How can a binder grip a surface where acidic side chains lie among nonpolar ones and exposed backbone? Covering the nonpolar parts is favorable, but polar groups that lose their water need new partners. This site on PqqD, a peptide chaperone of pyrroloquinoline quinone biosynthesis from Actinomycetes, poses that problem to a nanobody.

Target sequence: MERPVLGRGVRLIYDKTRQTHVVLHPEGVLVPNRTAVSVLELCDGVTTVPGIAEALGATYAGVREEEVGAVLARLAENGVVRWT

Starting nanobody: EVQLVESGGGLVQAGGSLGLSCSASGLTVSTYNTGWYRQAPGKQREFVARIIRSGSTNYADTVKGRFTISRDNAKNTVYLQMNSLKPEDTAVYYCSSWGSDGDNYWGQGTLVTVSS

The predicted pose of the binder on its target:
């Protein structure tokens, strides 16, 4: 199983002006939604997609592994995450 | 240079308690997510506990109720309090910080041995 981490040259920071997290990458700035931020915070390079879904399930109801995988796939397409 | 240094490992009898520390330099722990992981001989490294930068925590089911992760921002240190220790908790414990940039940082590990 694959394990996500932030992409190279990618920073996740809190933007005080927007009062939300932003993703900085060489191509620009992305403002992720709340779900994407929650997923990104768990991208430790050790936790698998099922493990991330389990961890989110402790906070949110109805978390499905398929949905977490879809969020990660979109983030990977944008270079925000990479697979290890 | 970022360094994470684990300390507090040792030999303890089953049912006992042990506190681990992860001291950081070169990064500010409040702006990173930090977690504890362990690896027993012949096994894959596994998640134990994490504290994300917001302060929220998660625990592996095998340690929930027995282990507590905490963070002291003034000391730039993350702790793992391990209570009711079992022989199956024997492992090298590692701390790791991630989620602020594209790099994951790891400490060298500290050995915890729980005897029967």
């Amino acid at each position: 199983m694959e394990r996500p981490v932030l992409g190279r040259g990618v920073r996740l920071i809190y933007d005080k002006t927007r009062q939300t997290h932003v993703v900085l990458h060489p191509e620009g700035v992305l403002v992720p939604n709340r779900t994407a931020v929650s997923v990104l915070e768990l991208c430790d390079g050790v936790t698998t997609v099922p493990g991330i879904a389990e961890a989110l399930g402790a906070t949110y109801a109805g978390v499905r592994e398929e949905e977490v995988g879809a969020v990660l796939a979109r983030l990977a397409e944008n270079g925000v995450v990479r697979w290890t | 240079e970022v360094q994470l240094v684990e300390s507090g490992g040792g030999l303890v009898q089953a049912g006992g308690s042990l506190g681990l520390s992860c001291s950081a330099s070169g990064l500010t722990v409040s702006t990173y997510n930090t977690g504890w992981y362990r690896q027993a001989p012949g096994k894959q490294r596994e998640f134990v506990a994490r504290i994300i930068r917001s302060g929220s925590t998660n625990y592996a089911d095998t340690v929930k109720g027995r282990f507590t992760i905490s963070r002291d921002n003034a000391k730039n240190t993350v702790y793992l309090q391990m209570n009711s220790l079992k022989p199956e908790d024997t492992a090298v414990y590692y701390c790791s910080s991630w989620g602020s940039d594209g790099d994951n940082y790891w400490g060298q590990g500290t050995l915890v041995t729980v005897s029967s």

All structures and outcomes here are computed predictions, untested by experiment. Numbering runs sequentially along each chain and follows no antibody scheme.

At the start, binder Y37, R50, W98 and N104 surround target D44, binder N33 and R53 engage target E41, and binder Y37 and W106 rest against target V46. Each step edits the template, the best nanobody so far, and edits are kept only if the result scores above it.

Problem: Binder G102, in CDR3, shares a backbone hydrogen bond with target V10. What does G102→L do?

Solution: It scores far below the template, and no reliable pose emerges. The loop may need glycine's small size or backbone freedom.

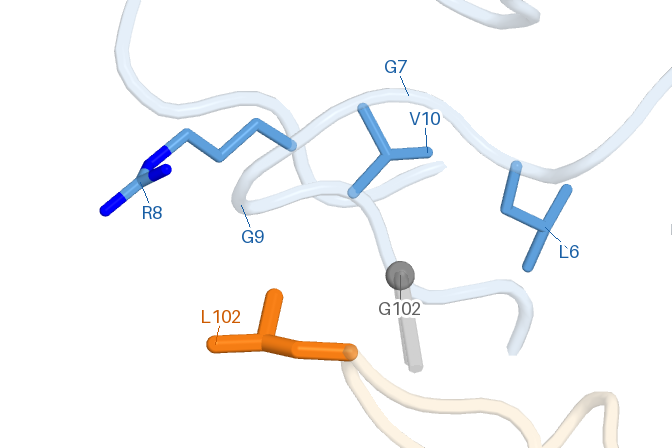
G102→L near target G9 and V10, with the old residue gray, the new one orange and the target blue. Dashes in these pictures mark polar contacts in a single prediction; some don't hold up in repeat predictions, and the text doesn't count them.

Problem: Binder R50, in CDR2, lies against target L42, forms a salt bridge with target D44 and hydrogen-bonds to target T47. How does R50→K fare?

Solution: Lysine scores far below the template and leaves the binder's placement uncertain. Charge alone seems insufficient, since lysine lacks the flat guanidinium group that lets arginine bond in several directions.

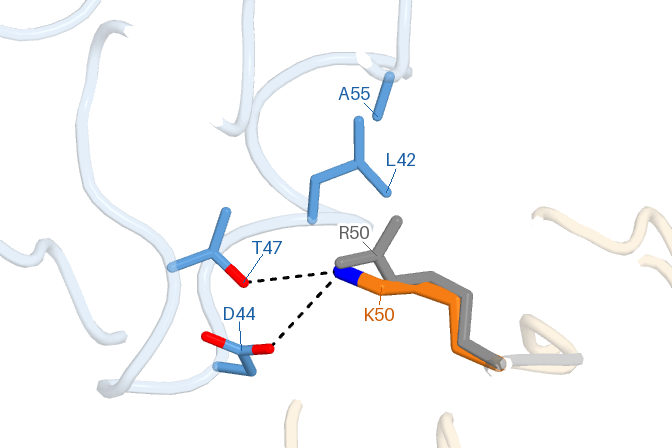
R50→K with target L42, D44 and T47.

Problem: What happens when R50→W replaces the same arginine, the partner of target L42, D44 and T47?

Solution: The design scores far below the template, with no dependable pose. Tryptophan is flat but bulky and neutral, so it probably cannot satisfy the target's aspartate.

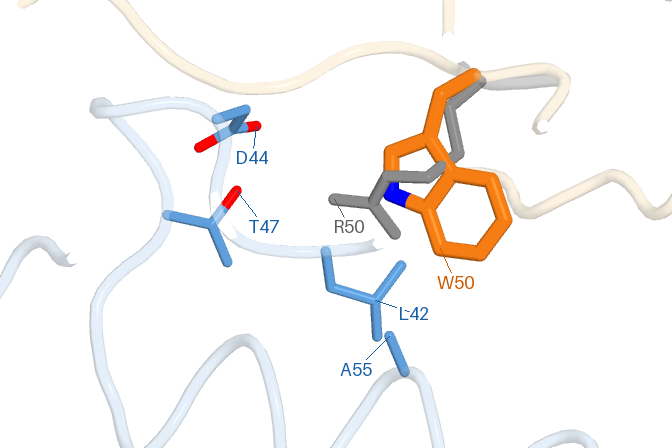
R50→W with target L42, D44 and T47.

Problem: Binder S100, in CDR3, hydrogen-bonds to target L12, backbone to backbone. What follows from S100→E?

Solution: This version scores above the template and replaces it. The backbone bond remains, and the glutamate adds a salt bridge with target R11, the likely source of the gain.

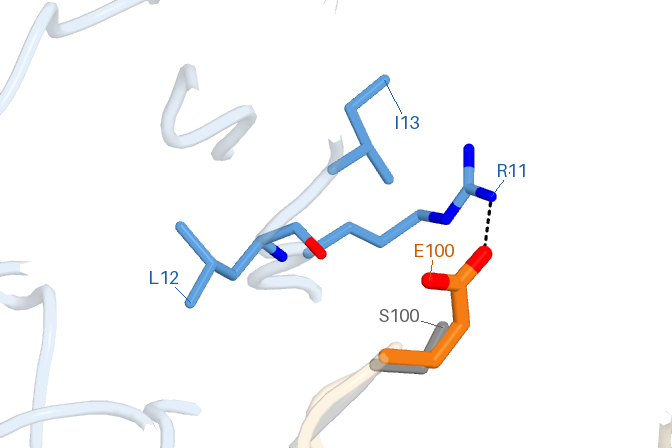
S100→E beside target R11, L12 and I13.

Problem: Binder I52 rests on target E41, binder D103 has no steady partner, and binder N104 hydrogen-bonds to the backbone of target D44. How do I52→L, D103→K and N104→Q fare together?

Solution: The combination scores above the template, and all three edits carry forward. Binder L52 grazes target L42 and T59, binder K103 lies against target R11 despite their like charges, and binder Q104 keeps the backbone bond while also packing against target D44.

The pose shifts, bringing binder framework residues Q44 and R45 into hydrogen bonds with target R3, and binder R45 onto target V46. Binder N33, R53 and W98 give up hydrogen bonds. The new framework contacts may outweigh those losses, but no single edit can take the credit.

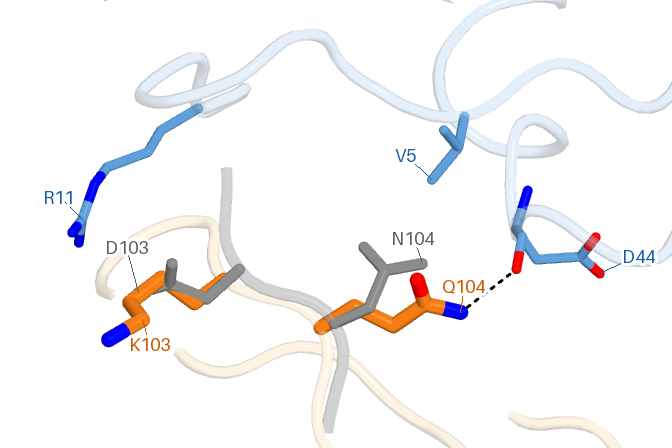
N104→Q and D103→K near target R11 and D44, with the old binder overlaid on the new pose.

Problem: Binder W98, in CDR3, sits against target D44. What is the effect of W98→K?

Solution: The result scores far below the template. Lysine touches target E41 and hydrogen-bonds to the backbone of target C43, but binder R45 leaves target V46 and binder Q104 loses its bond to target D44. The large ring may brace the surrounding interface.

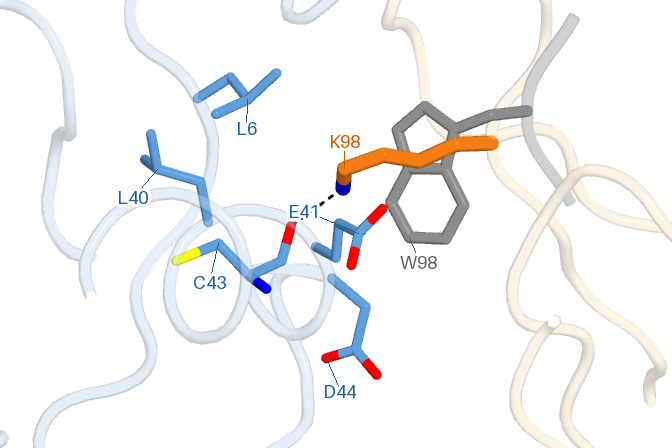
W98→K among target E41, C43 and D44.

Problem: Binder G102 now only brushes target L6, R11, L12 and I13. How does G102→L fare in this setting?

Solution: Again it scores far below the template, without a trustworthy pose. Because glycine's contacts are so light, loop shape or limited space is the likelier cause.

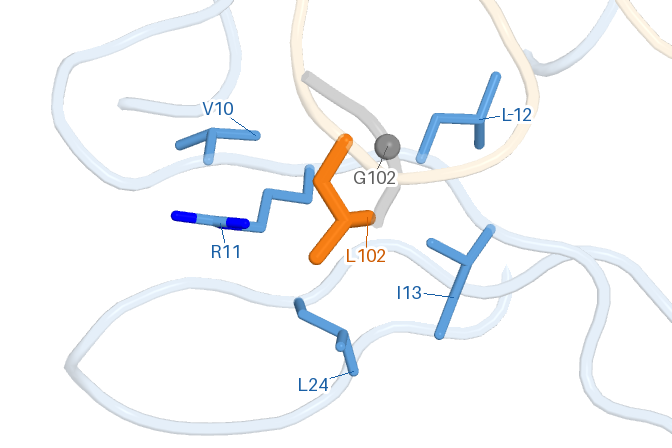
G102→L overlaid on the earlier pose, near target R11, L12 and I13.

Problem: Binder Y32 grazes target L12, I13 and Y14, binder Y59 grazes target E54, and the backbone of binder D101 hydrogen-bonds to target R11. What comes of combining Y32→W, Y59→D and D101→M?

Solution: Together they score far below the template. Binder W32 and D59 find no steady partners, while binder M101 makes backbone bonds with target G9 and V10 and packs against target G9 and R11. In a shifted pose, binder W98 and E100 regain bonds to target E41 and R11, respectively, but binder Q44 and R45 lose their hold on target R3 and V46. That trade may be the cost, though this step isolates no edit.

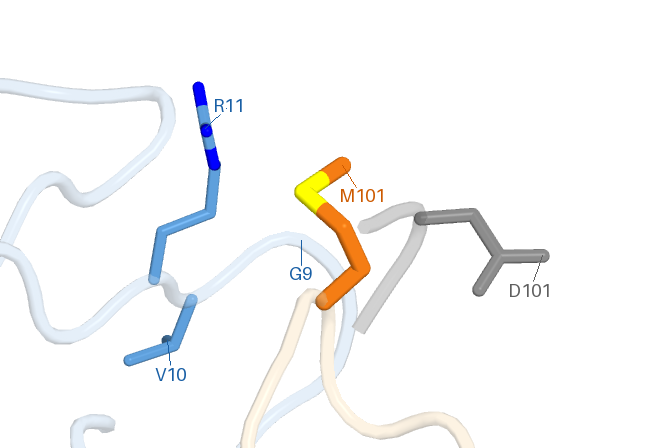
D101→M near target G9, V10 and R11, with the old binder overlaid on the new pose.

Problem: In CDR2, binder R50 engages target L42, D44 and T47, binder R53 touches target H21 and pairs with target E41, and binder N58 rests on target A55. What do R50→P, R53→A and N58→H do together?

Solution: The variant scores far below the template and cannot be placed with confidence. Removing both arginines probably leaves the target's acids unpaired, although the separate effects are unknown.

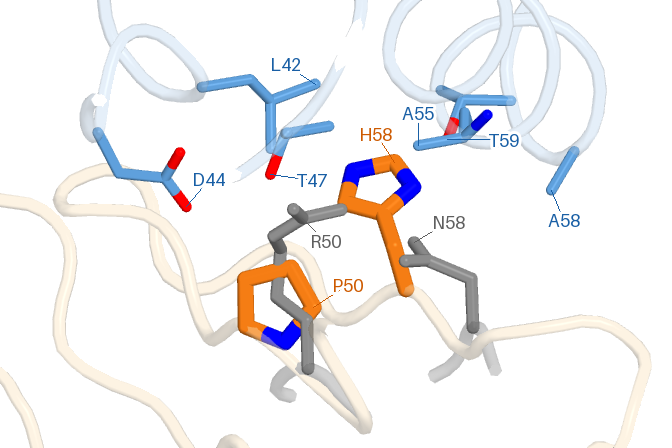
R50→P and N58→H with target L42, D44, T47 and A55.

Problem: Binder Y59 makes only glancing contact with target E54. What does Y59→D do alone?

Solution: It scores about level with the template, which stays. Aspartate makes the same faint contact. The earlier loss involving this edit therefore probably arises from Y32→W, D101→M or the combination.

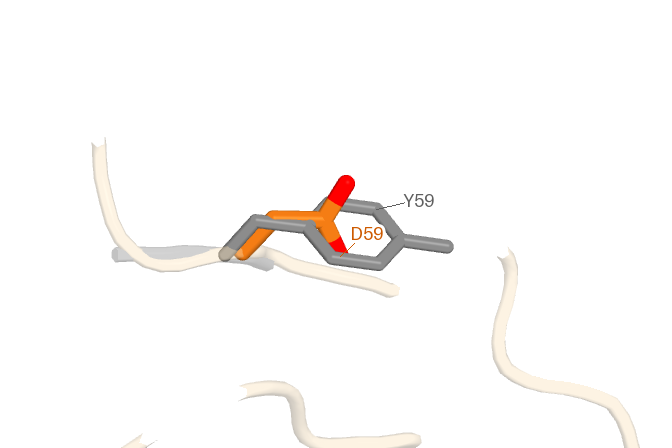
Y59→D, with no target residue near enough to draw.

Problem: Binder L52 lightly touches target L42 and T59. How does L52→D compare?

Solution: Aspartate scores below the template and makes no lasting contact. A negative charge may be poorly suited to a partly nonpolar spot near the target's acids.

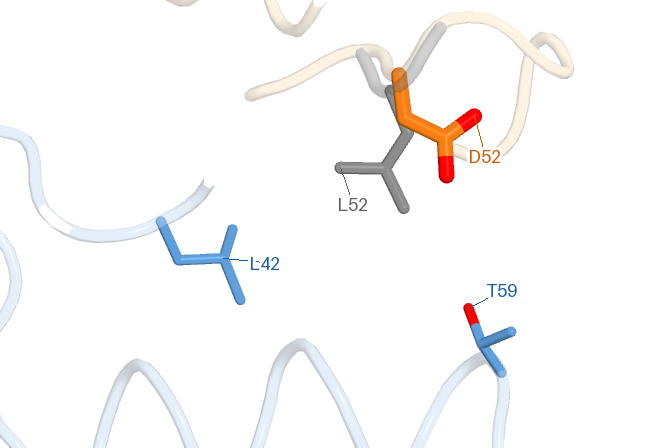
L52→D with target L42 and T59.

Problem: Binder R50 still meets target L42, D44 and T47. What about R50→T?

Solution: With threonine, the design scores far below the template and has no convincing pose. Like lysine and tryptophan, threonine presumably cannot match arginine's combination of reach, charge and hydrogen bonding.

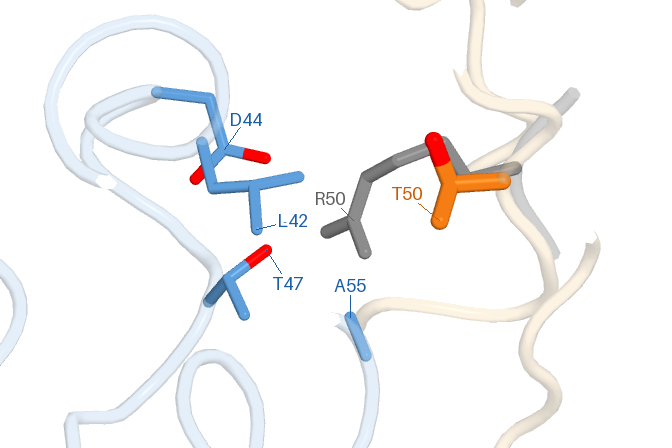
R50→T with target L42, D44 and T47.

Problem: Binder Y32, in CDR1, skims target L12, I13 and Y14. Where does Y32→H leave the design?

Solution: It scores above the template, so the edit is kept. Histidine has no steady contact with the target, and the contacts do not explain the gain.

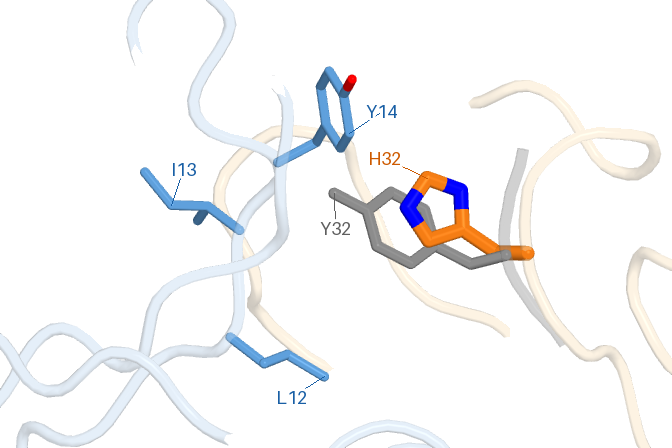
Y32→H near target L12, I13 and Y14.

Problem: Binder G102 remains in faint contact with target L6, R11, L12 and I13. What does G102→K bring?

Solution: This edit scores far below the template. Lysine settles against target G9 and R11, and the pose moves. Binder N33, L52 and R53 gain contacts, while binder Q44 and R45 lose theirs with target R3 and V46. As with leucine, adding a side chain may distort the loop.

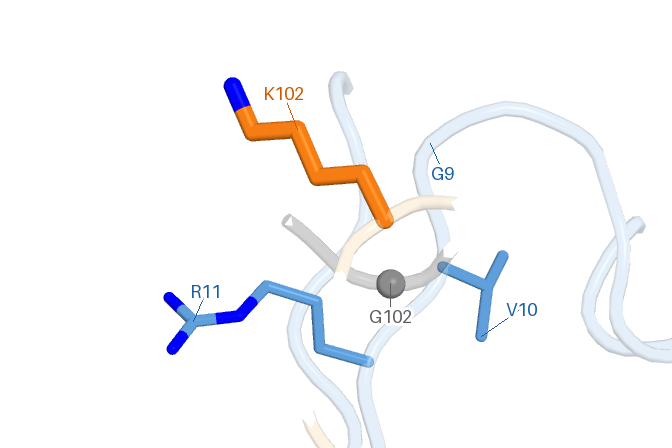
G102→K near target G9, V10 and R11, with the old binder overlaid on the new pose.

Problem: Binder R53 forms a salt bridge with target E41. How does R53→Y fare?

Solution: Tyrosine scores far below the template. It rests against target E41 but offers no opposing charge, which suggests that the salt bridge matters more than simple contact.

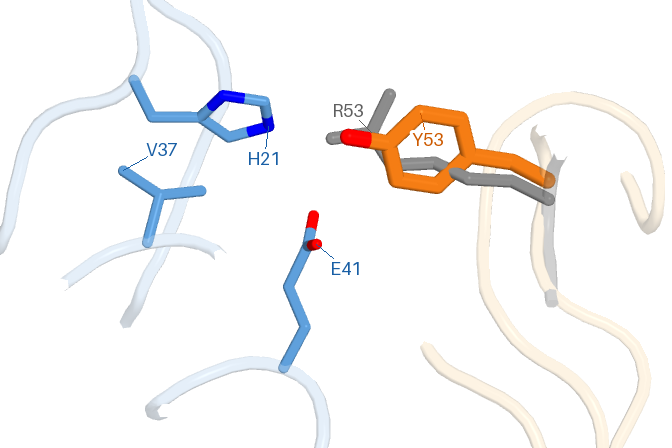
R53→Y with target H21, V37 and E41.

Problem: Binder W98 now leans on target L6. What results from W98→L?

Solution: The design scores far below the template. Leucine touches target E41 and binder S56 reaches target A58, but binder Q44 leaves target R3 and binder Q104 loses its bond to target D44. Lysine breaks that bond too, so tryptophan's size and shape probably support its neighbors.

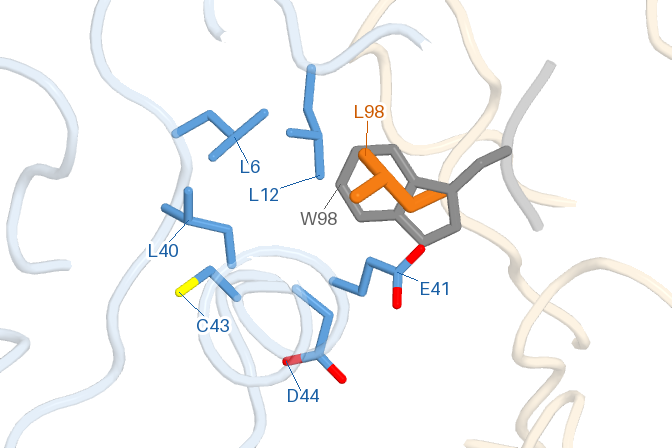
W98→L among target L6, E41 and D44.

The best design carries Y32→H, I52→L, S100→E, D103→K and N104→Q. It scores far above the start, and its interface is predicted with confidence.

Final nanobody: EVQLVESGGGLVQAGGSLGLSCSASGLTVSTHNTGWYRQAPGKQREFVARILRSGSTNYADTVKGRFTISRDNAKNTVYLQMNSLKPEDTAVYYCSSWGEDGKQYWGQGTLVTVSS

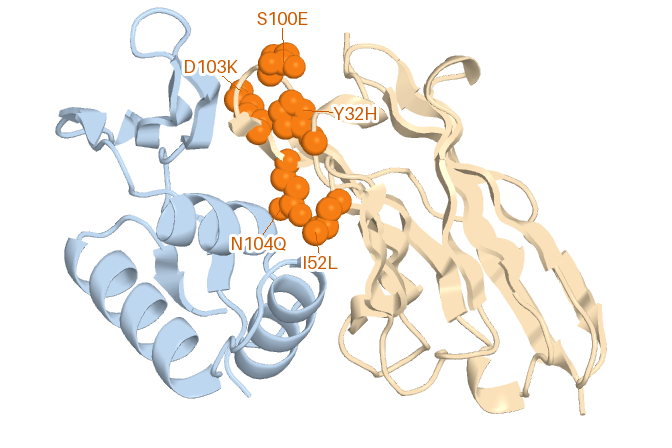
The final complex, with the target pale blue, the binder pale orange and side chains that differ from the start as orange spheres.

The predictions favor a binder that meets target D44 and E41 with arginines at positions 50 and 53, and keeps tryptophan at 98 and glycine at 102. Around these, binder Y37 and Q104 hydrogen-bond to target D44, binder Y37, R45 and W106 cover target V46, and binder Q44 and R45 reach target R3.

They also favor binder H32 and E100, though neither holds a steady contact in the final model, and binder L52, K103 and Q104 as a set. Binder position 59 tolerates aspartate. The edits they disfavor are replacing either arginine, putting an acid at 52, swapping the ring at 98 for a smaller side chain, and adding bulk at 102, even when the replacement makes new contacts of its own.